Editing a minibinder against riboflavin synthase

The target is riboflavin synthase from Gammaproteobacteria: MKKIGIVDTAYSRVDMATVILNQFESQQRADCQPIELVRTTVPGHKELAVGALKLMEEQQCDVCIVLGWVGTKDSDHTSAHEAALAIAMAKVKVSRHILECFVFESHHDESELVEISKNRAKAHLNSALLLASDKEGYAVPSSIGDREGEPNAPVLECSQ

The starting binder is: SEREILRAKISDDRIDLEILARKDGNVFRINIPPRGRKLDIYINQYAPSGRLLARVKEFVDASIYKEPAGDRALRIIEEVLRRI

Modelled complex:
Amino acid sequence: MKKIGIVDTAYSRVDMATVILNQFESQQRADCQPIELVRTTVPGHKELAVGALKLMEEQQCDVCIVLGWVGTKDSDHTSAHEAALAIAMAKVKVSRHILECFVFESHHDESELVEISKNRAKAHLNSALLLASDKEGYAVPSSIGDREGEPNAPVLECSQ
Amino acid sequence: SEREILRAKISDDRIDLEILARKDGNVFRINIPPRGRKLDIYINQYAPSGRLLARVKEFVDASIYKEPAGDRALRIIEEVLRRI
């Protein structure tokens, strides 16, 4: 049975992990291969990589999603950068996908944060399901201008 | 209602629930074993045929949350009930 890990922090202002769980449970069907989700919460951004590695080692997760919430302070951005470096080292060490779903408050209007967070969380679940699937592989078409949590960018034509 | 409790066993340190989701006939089995340092929550979803559809495990470290582990567990169960 394929297993997807989810690691979030106590800092999140939107419960993106619950958004993922709700979407996952609503789309499971009898004609689909069963999948396991494993969720854990860590104290902060710097612990996300360790959380993901523990889920991969102790729970046998094939793919992990790490959920980050980055406030507006310079120290929050520094912490997120340090977390991203640790996650990059972790995914290379284990040769497995660790998908990063970070929401930065400074990048969005306050009124947009909930919808952006929900859309990104759902998009990362879809990517994790595709990456965990042995039969389907990674099926996202190339050259579609995909944007995280946003509509696709216009496709650019190659010059003849 | 949209759901029905088929079985419930709740004691001081263990919670076992079996819930029918009427919209599709799926059955959710929720198990919270005796606590150690952490609160572990297991949720299995079954088709009407009894086939396993999905499993969710939630590992809660009560030291991260500024609330009793029992209150946290009840909140998680309420959230699961809202999802189904």

All structures and binding effects here are computed, not measured.

Problem: What do R51K and R55P do to the starting binder?

Solution: The calculation strongly disfavors them, and the mutant has no reliable pose. Binder Arg51 originally hydrogen-bonds to the backbone of target Ala30 and Cys32, while binder Arg55 pairs backbone to backbone with target Ile35 and Leu37. Proline lacks an amide hydrogen and probably disrupts this strand pairing, though shortening residue 51 may also hurt.

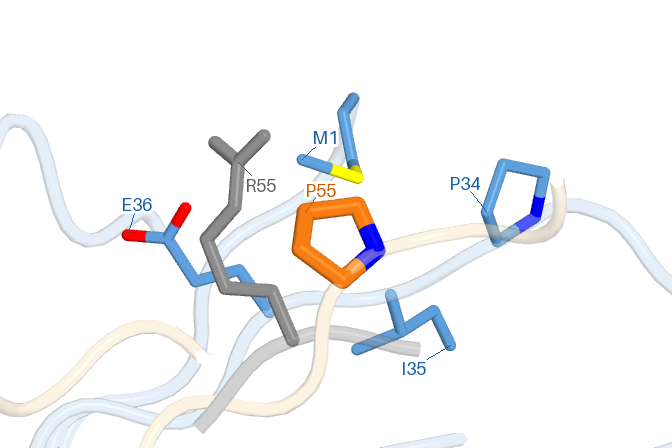
R55P laid onto the starting pose near target Ile35 and Glu36, with the old side chain gray, the new one orange and target residues blue. Each close-up shows one of several predicted models, with close polar atoms joined by dashes; the discussion ignores those that don't recur across predictions.

Problem: How do Q45R, A54L and F59Y compare with the parent, the best design so far?

Solution: They are predicted to be highly deleterious, leaving the placement uncertain. In the parent, binder Ala54 rests against target Phe24 and Gln28, and binder Phe59 against target Val38 and Gln59. Extra bulk or a hydroxyl may fit poorly there, although the new charge at binder position 45 could also contribute.

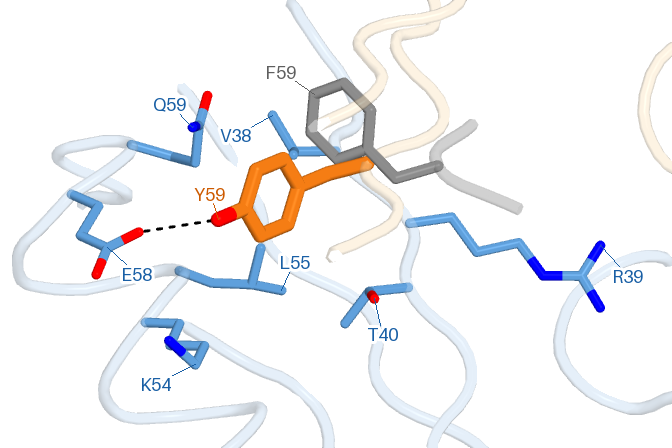
F59Y with target Val38, Arg39, Thr40 and Gln59.

Problem: What about K57E with F59K?

Solution: This pair is strongly disfavored, and no dependable complex emerges. Binder Lys57 forms a salt bridge with target Glu36, which glutamate would likely turn into repulsion. F59K also puts a charge where an aromatic ring covered target Val38.

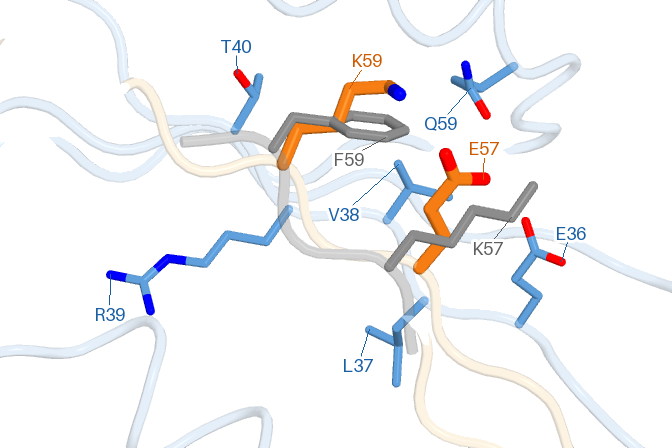
K57E and F59K on the parent's pose, near target Glu36, Val38 and Gln59.

Problem: How do the modest substitutions V56T and I64L fare?

Solution: The predicted effect is severely deleterious, with no trustworthy pose. Binder Val56 lies against target Leu21 and Phe24, a greasy patch that probably suits threonine's hydroxyl poorly. Binder Ile64 touches target Thr41, Val42 and Pro43, where leucine's different branching might matter.

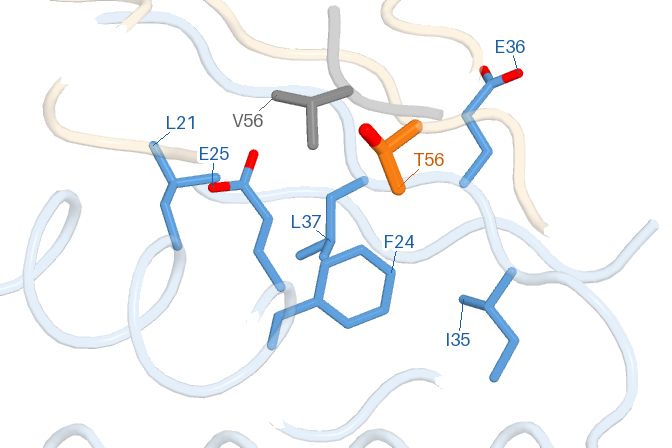
V56T on the parent's pose, beside target Leu21, Phe24 and Glu25.

Problem: Suppose the edits are L52R and R55Q.

Solution: The calculation heavily disfavors this mutant and cannot place it reliably. Binder Leu52 normally touches target Met1, and binder Arg55 forms a salt bridge with target Glu36. The edits put a charge at the nonpolar contact and remove one from the ionic contact, and either could be costly.

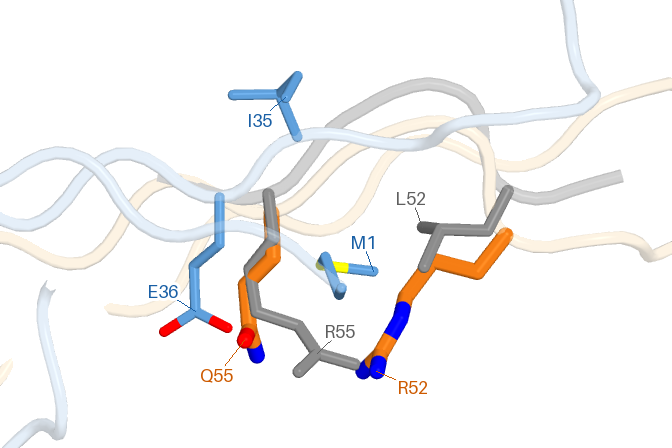
R55Q and L52R with target Met1, Ile35 and Glu36.

Problem: What follows from L52M, R55T and R83Q?

Solution: They are predicted to be very deleterious, and the pose is unresolved. Methionine keeps binder position 52 nonpolar, but binder Arg55 and Arg83 both give way to neutral residues. Losing their positive charges beside target Glu36 and Glu25, respectively, is a plausible cause.

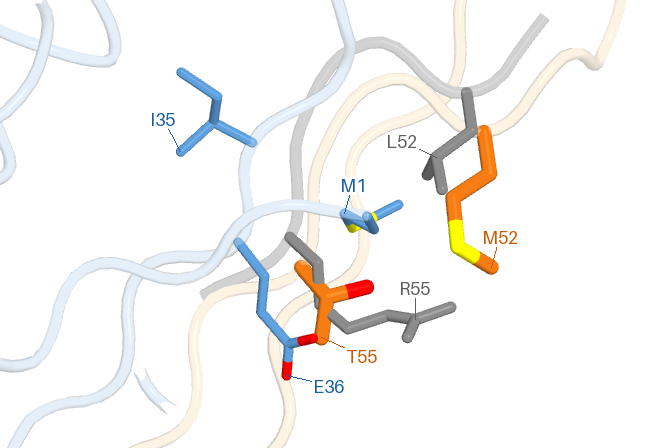
R55T and L52M with target Met1, Ile35 and Glu36.

Problem: What happens with D24G, R55K and V60F?

Solution: The calculation favors this mutant, which becomes the parent. Binder Lys55 keeps the backbone pairing and lies against target Met1 and Glu36 without arginine's salt bridge, so that bridge appears dispensable. Binder Phe60 reaches target Arg39, where valine made no lasting contact; aromatic rings often sit well against arginine. Binder position 24 stays off the interface. Elsewhere, binder Phe28 meets target Glu25, and binder Arg72 no longer sits near the like-charged target Arg39. No single edit can take the credit.

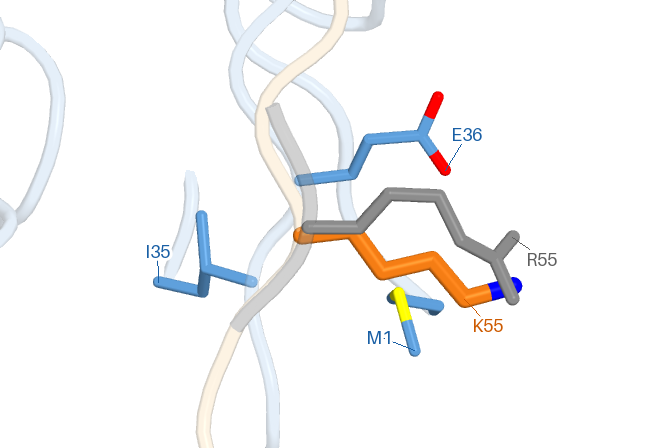
R55K with target Met1, Ile35 and Glu36.

Problem: How does this parent respond to Q45N and R51V?

Solution: A large deleterious effect is predicted, with no credible pose. Binder Gln45 and Arg51 hydrogen-bond to the backbone of target Glu25 and Ala30, respectively. Asparagine may be too short for the first bond, and valine's side chain cannot make the second.

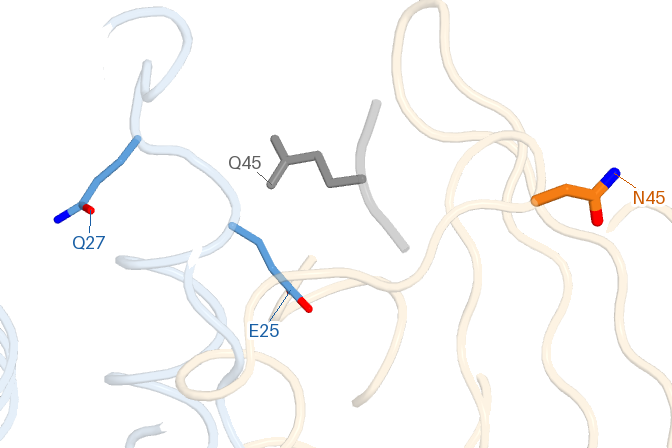
Q45N on the parent's pose, near target Glu25 and Gln27.

Problem: What do G24N and E58N do?

Solution: They are strongly disfavored. Binder Asn58 still touches target Arg39, but loses glutamate's salt bridge to it and the contact with target Leu21. Binder Asn24 only grazes target Gln28. The lost charge pair is the likelier explanation, though it is not tested alone.

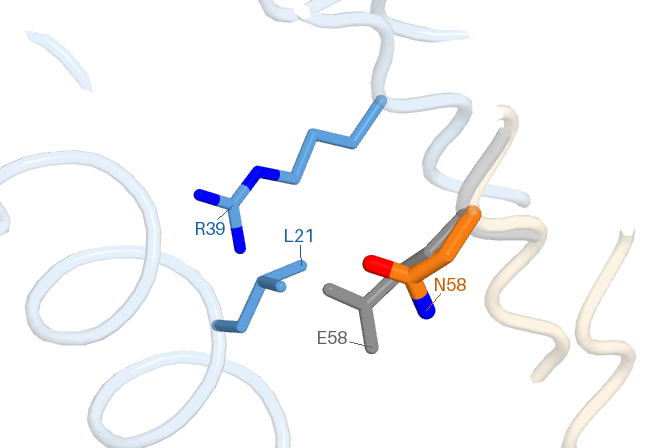
E58N with target Leu21 and Arg39.

Problem: Consider L52N, V56I and Y65H together.

Solution: The combination is predicted to be highly deleterious and yields no settled pose. In the parent, binder Val56 contacts target Leu21, Phe24 and Glu25, and isoleucine preserves its nonpolar character. Binder Leu52 and Tyr65 only brush the target, so the contacts do not explain a loss this large.

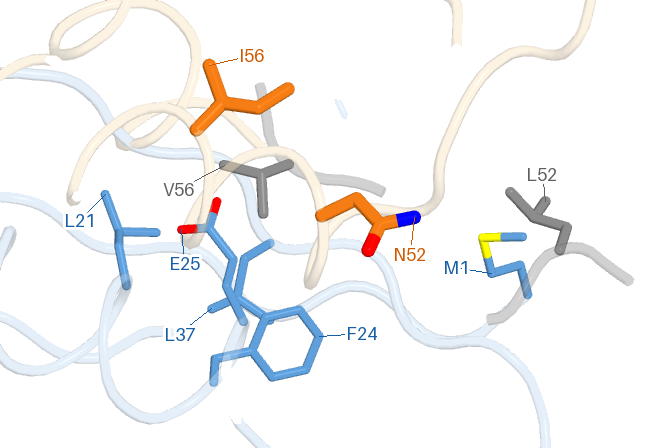
V56I and L52N on the parent's pose, near target Met1, Leu21 and Phe24.

Problem: What is the effect of N26S with F59T?

Solution: The calculation disfavors it by a wide margin and finds no convincing pose. Binder Asn26 is peripheral, whereas binder Phe59 covers target Val38 and Gln59. Threonine suits strands but probably cannot replace the ring's broad surface.

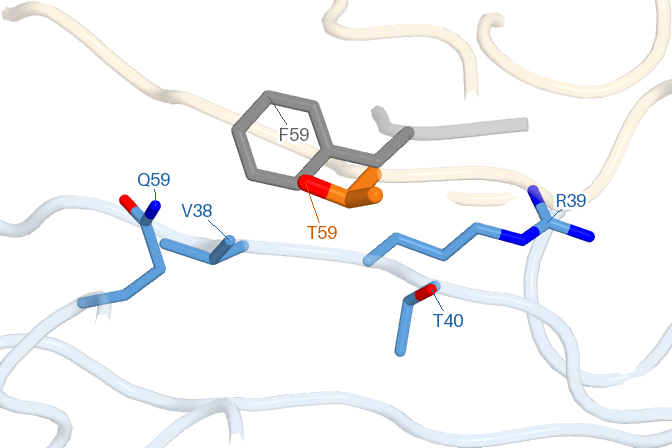
F59T on the parent's pose, near target Val38, Arg39 and Gln59.

Problem: How do I43V, V56L and E79A fare?

Solution: The mutant is predicted to be strongly deleterious. Binder Leu56 keeps target Leu21 but exchanges target Phe24 and Glu25 for Leu37. Binder Val43 loses a faint contact with target Glu25, and binder Gln45 loses its hydrogen bond there. E79A removes a binder charge near target Asp15, but any relief seems outweighed by the poorer fit against the target helix.

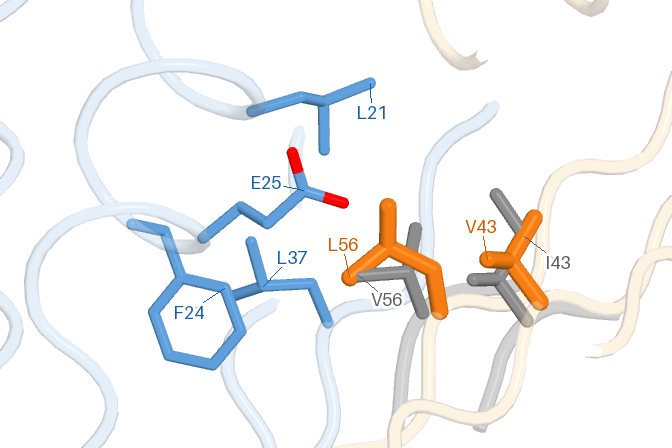
V56L and I43V with target Leu21, Phe24, Glu25 and Leu37.

Problem: What about V56I with E79S?

Solution: These edits are predicted to be beneficial and are carried forward. Binder Ile56 gives up target Leu21 but retains Phe24 and Glu25. Binder Ser79 just brushes target Thr18 and, unlike glutamate, brings no negative charge near target Asp15. Better fit or less repulsion could explain the gain. Isoleucine is evidently acceptable here, which casts suspicion on its earlier companions, L52N and Y65H.

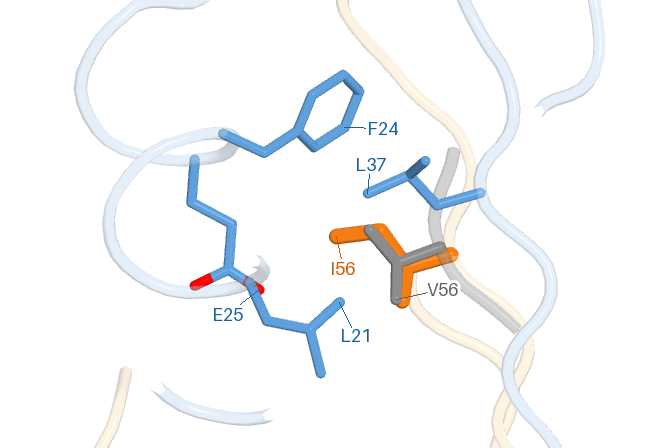
V56I with target Leu21, Phe24, Glu25 and Leu37.

Problem: What comes of A62L and K66P?

Solution: They are favored, and the mutant becomes the parent. Neither original residue holds a steady contact, nor does binder Leu62, but binder Pro66 settles against target Tyr11. Proline packs well on aromatic rings and may stiffen this loop. Binder Leu53 also gains backbone pairing with target Ile35, and binder Phe60 reaches target Thr41. The two edits' contributions remain unseparated.

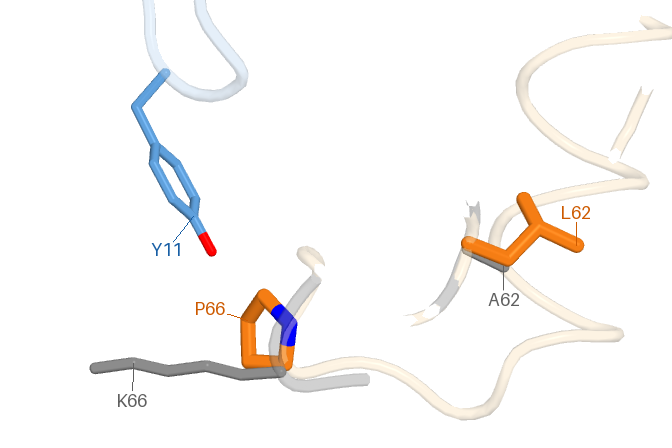
K66P and A62L with target Tyr11.

Problem: What do F28Y, A54D and K55P do?

Solution: The calculation strongly disfavors them, leaving no reliable pose. Proline probably interrupts binder Lys55's backbone pairing with target Ile35 and Leu37. A54D puts a charge where the binder meets target Phe24, and F28Y alters the ring resting on target Glu25, so the blame may be shared.

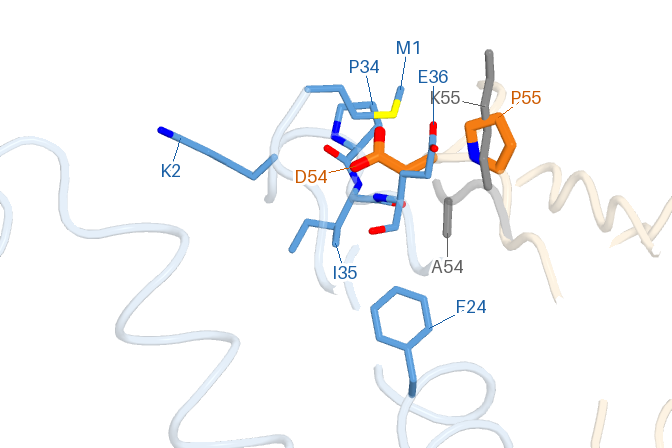
K55P and A54D on the parent's pose, near target Phe24, Ile35 and Glu36.

Problem: How does the parent take Q45T and I56F?

Solution: A strongly deleterious effect is predicted. Binder Phe56 adds target Leu21 and Leu37 to its contacts, but binder Thr45 loses glutamine's hydrogen bond to target Glu25. Binder Leu53's pairing with target Ile35 and binder Pro66's contact with target Tyr11 also disappear. The larger ring may gain local packing at the expense of the wider fit.

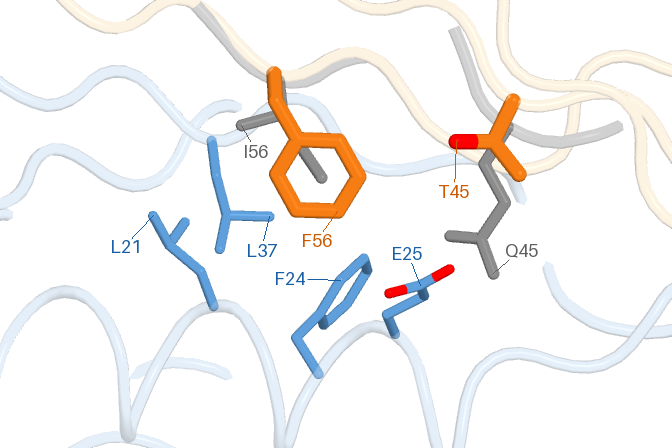
I56F and Q45T with target Leu21, Phe24, Glu25 and Leu37.

Problem: What happens with F28M, A54L and I56H?

Solution: This mutant is heavily disfavored, and its pose shifts. Binder Leu54 and His56 leave target Phe24 and both touch target Leu21, while binder Met28 loses target Glu25. Binder Leu53 again unpairs from target Ile35. A new salt bridge joins binder Asp61 to target Lys54, but apparently cannot offset what may be crowding against the helix.

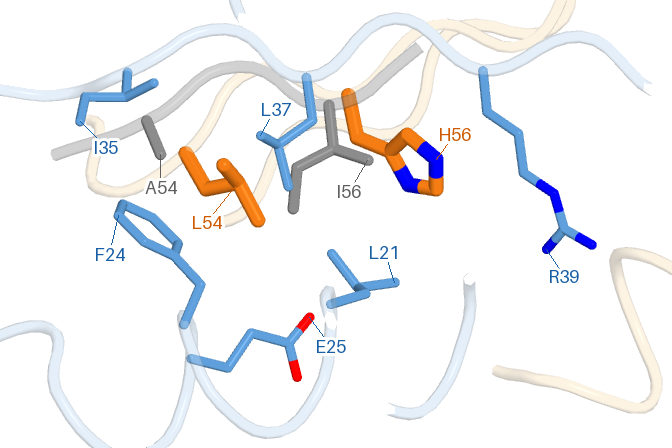
I56H and A54L with target Leu21, Phe24, Glu25 and Leu37.

Problem: What is the result of S49D, F59H and I64P?

Solution: They are predicted to be deleterious. Binder His59 keeps backbone pairing with target Arg39 but loses phenylalanine's packing on target Val38 and Gln59. Binder Pro64 abandons isoleucine's contacts with target Ala10, Thr41, Val42 and Pro43, and binder position 49 stays clear of the target. Lost nonpolar packing probably explains the decline.

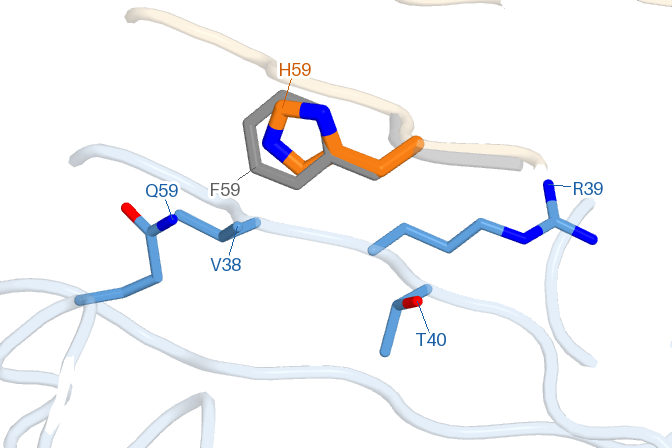
F59H with target Val38, Arg39, Thr40 and Gln59.

The best design carries D24G, R55K, V56I, V60F, A62L, K66P and E79S. The calculation strongly favors it over the start and models its interface with confidence.

Its sequence is: SEREILRAKISDDRIDLEILARKGGNVFRINIPPRGRKLDIYINQYAPSGRLLAKIKEFFDLSIYPEPAGDRALRIIESVLRRI

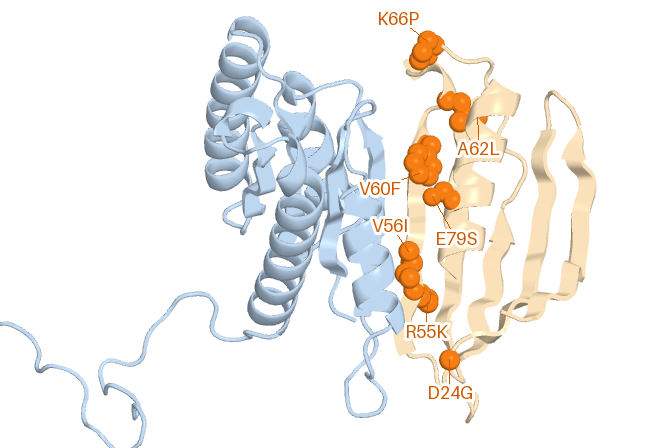
The final complex, with the target pale blue, the binder pale orange and side chains that differ from the start as orange spheres.

The predictions favor a binder strand whose positions 53, 55, 57 and 59 pair with the target backbone from Ile35 to Thr40. Along it, they favor a long, positive side chain at binder position 55, binder Lys57 opposite target Glu36, and binder Glu58 opposite target Arg39. Against target Phe24, the binder does best with alanine at 54 and a branched, nonpolar valine or isoleucine at 56. Binder Phe59 covers target Val38 and Gln59, and binder Phe60 covers target Arg39 and Thr41.

Around the strand, the preferred binder keeps the long hydrogen-bonding side chains of Gln45 and Arg51, with Arg83 beside target Glu25. Its loop sets Ile64 against target Ala10 and Thr41 to Pro43, and Pro66 against target Tyr11.

Because the edits come in groups, these preferences are inferences. The predictions argue against proline in the pairing strand, bulk or charge at binder position 54, polar or aromatic residues at 56, replacing binder Phe59, and placing acidic side chains near target Glu36 or Asp15.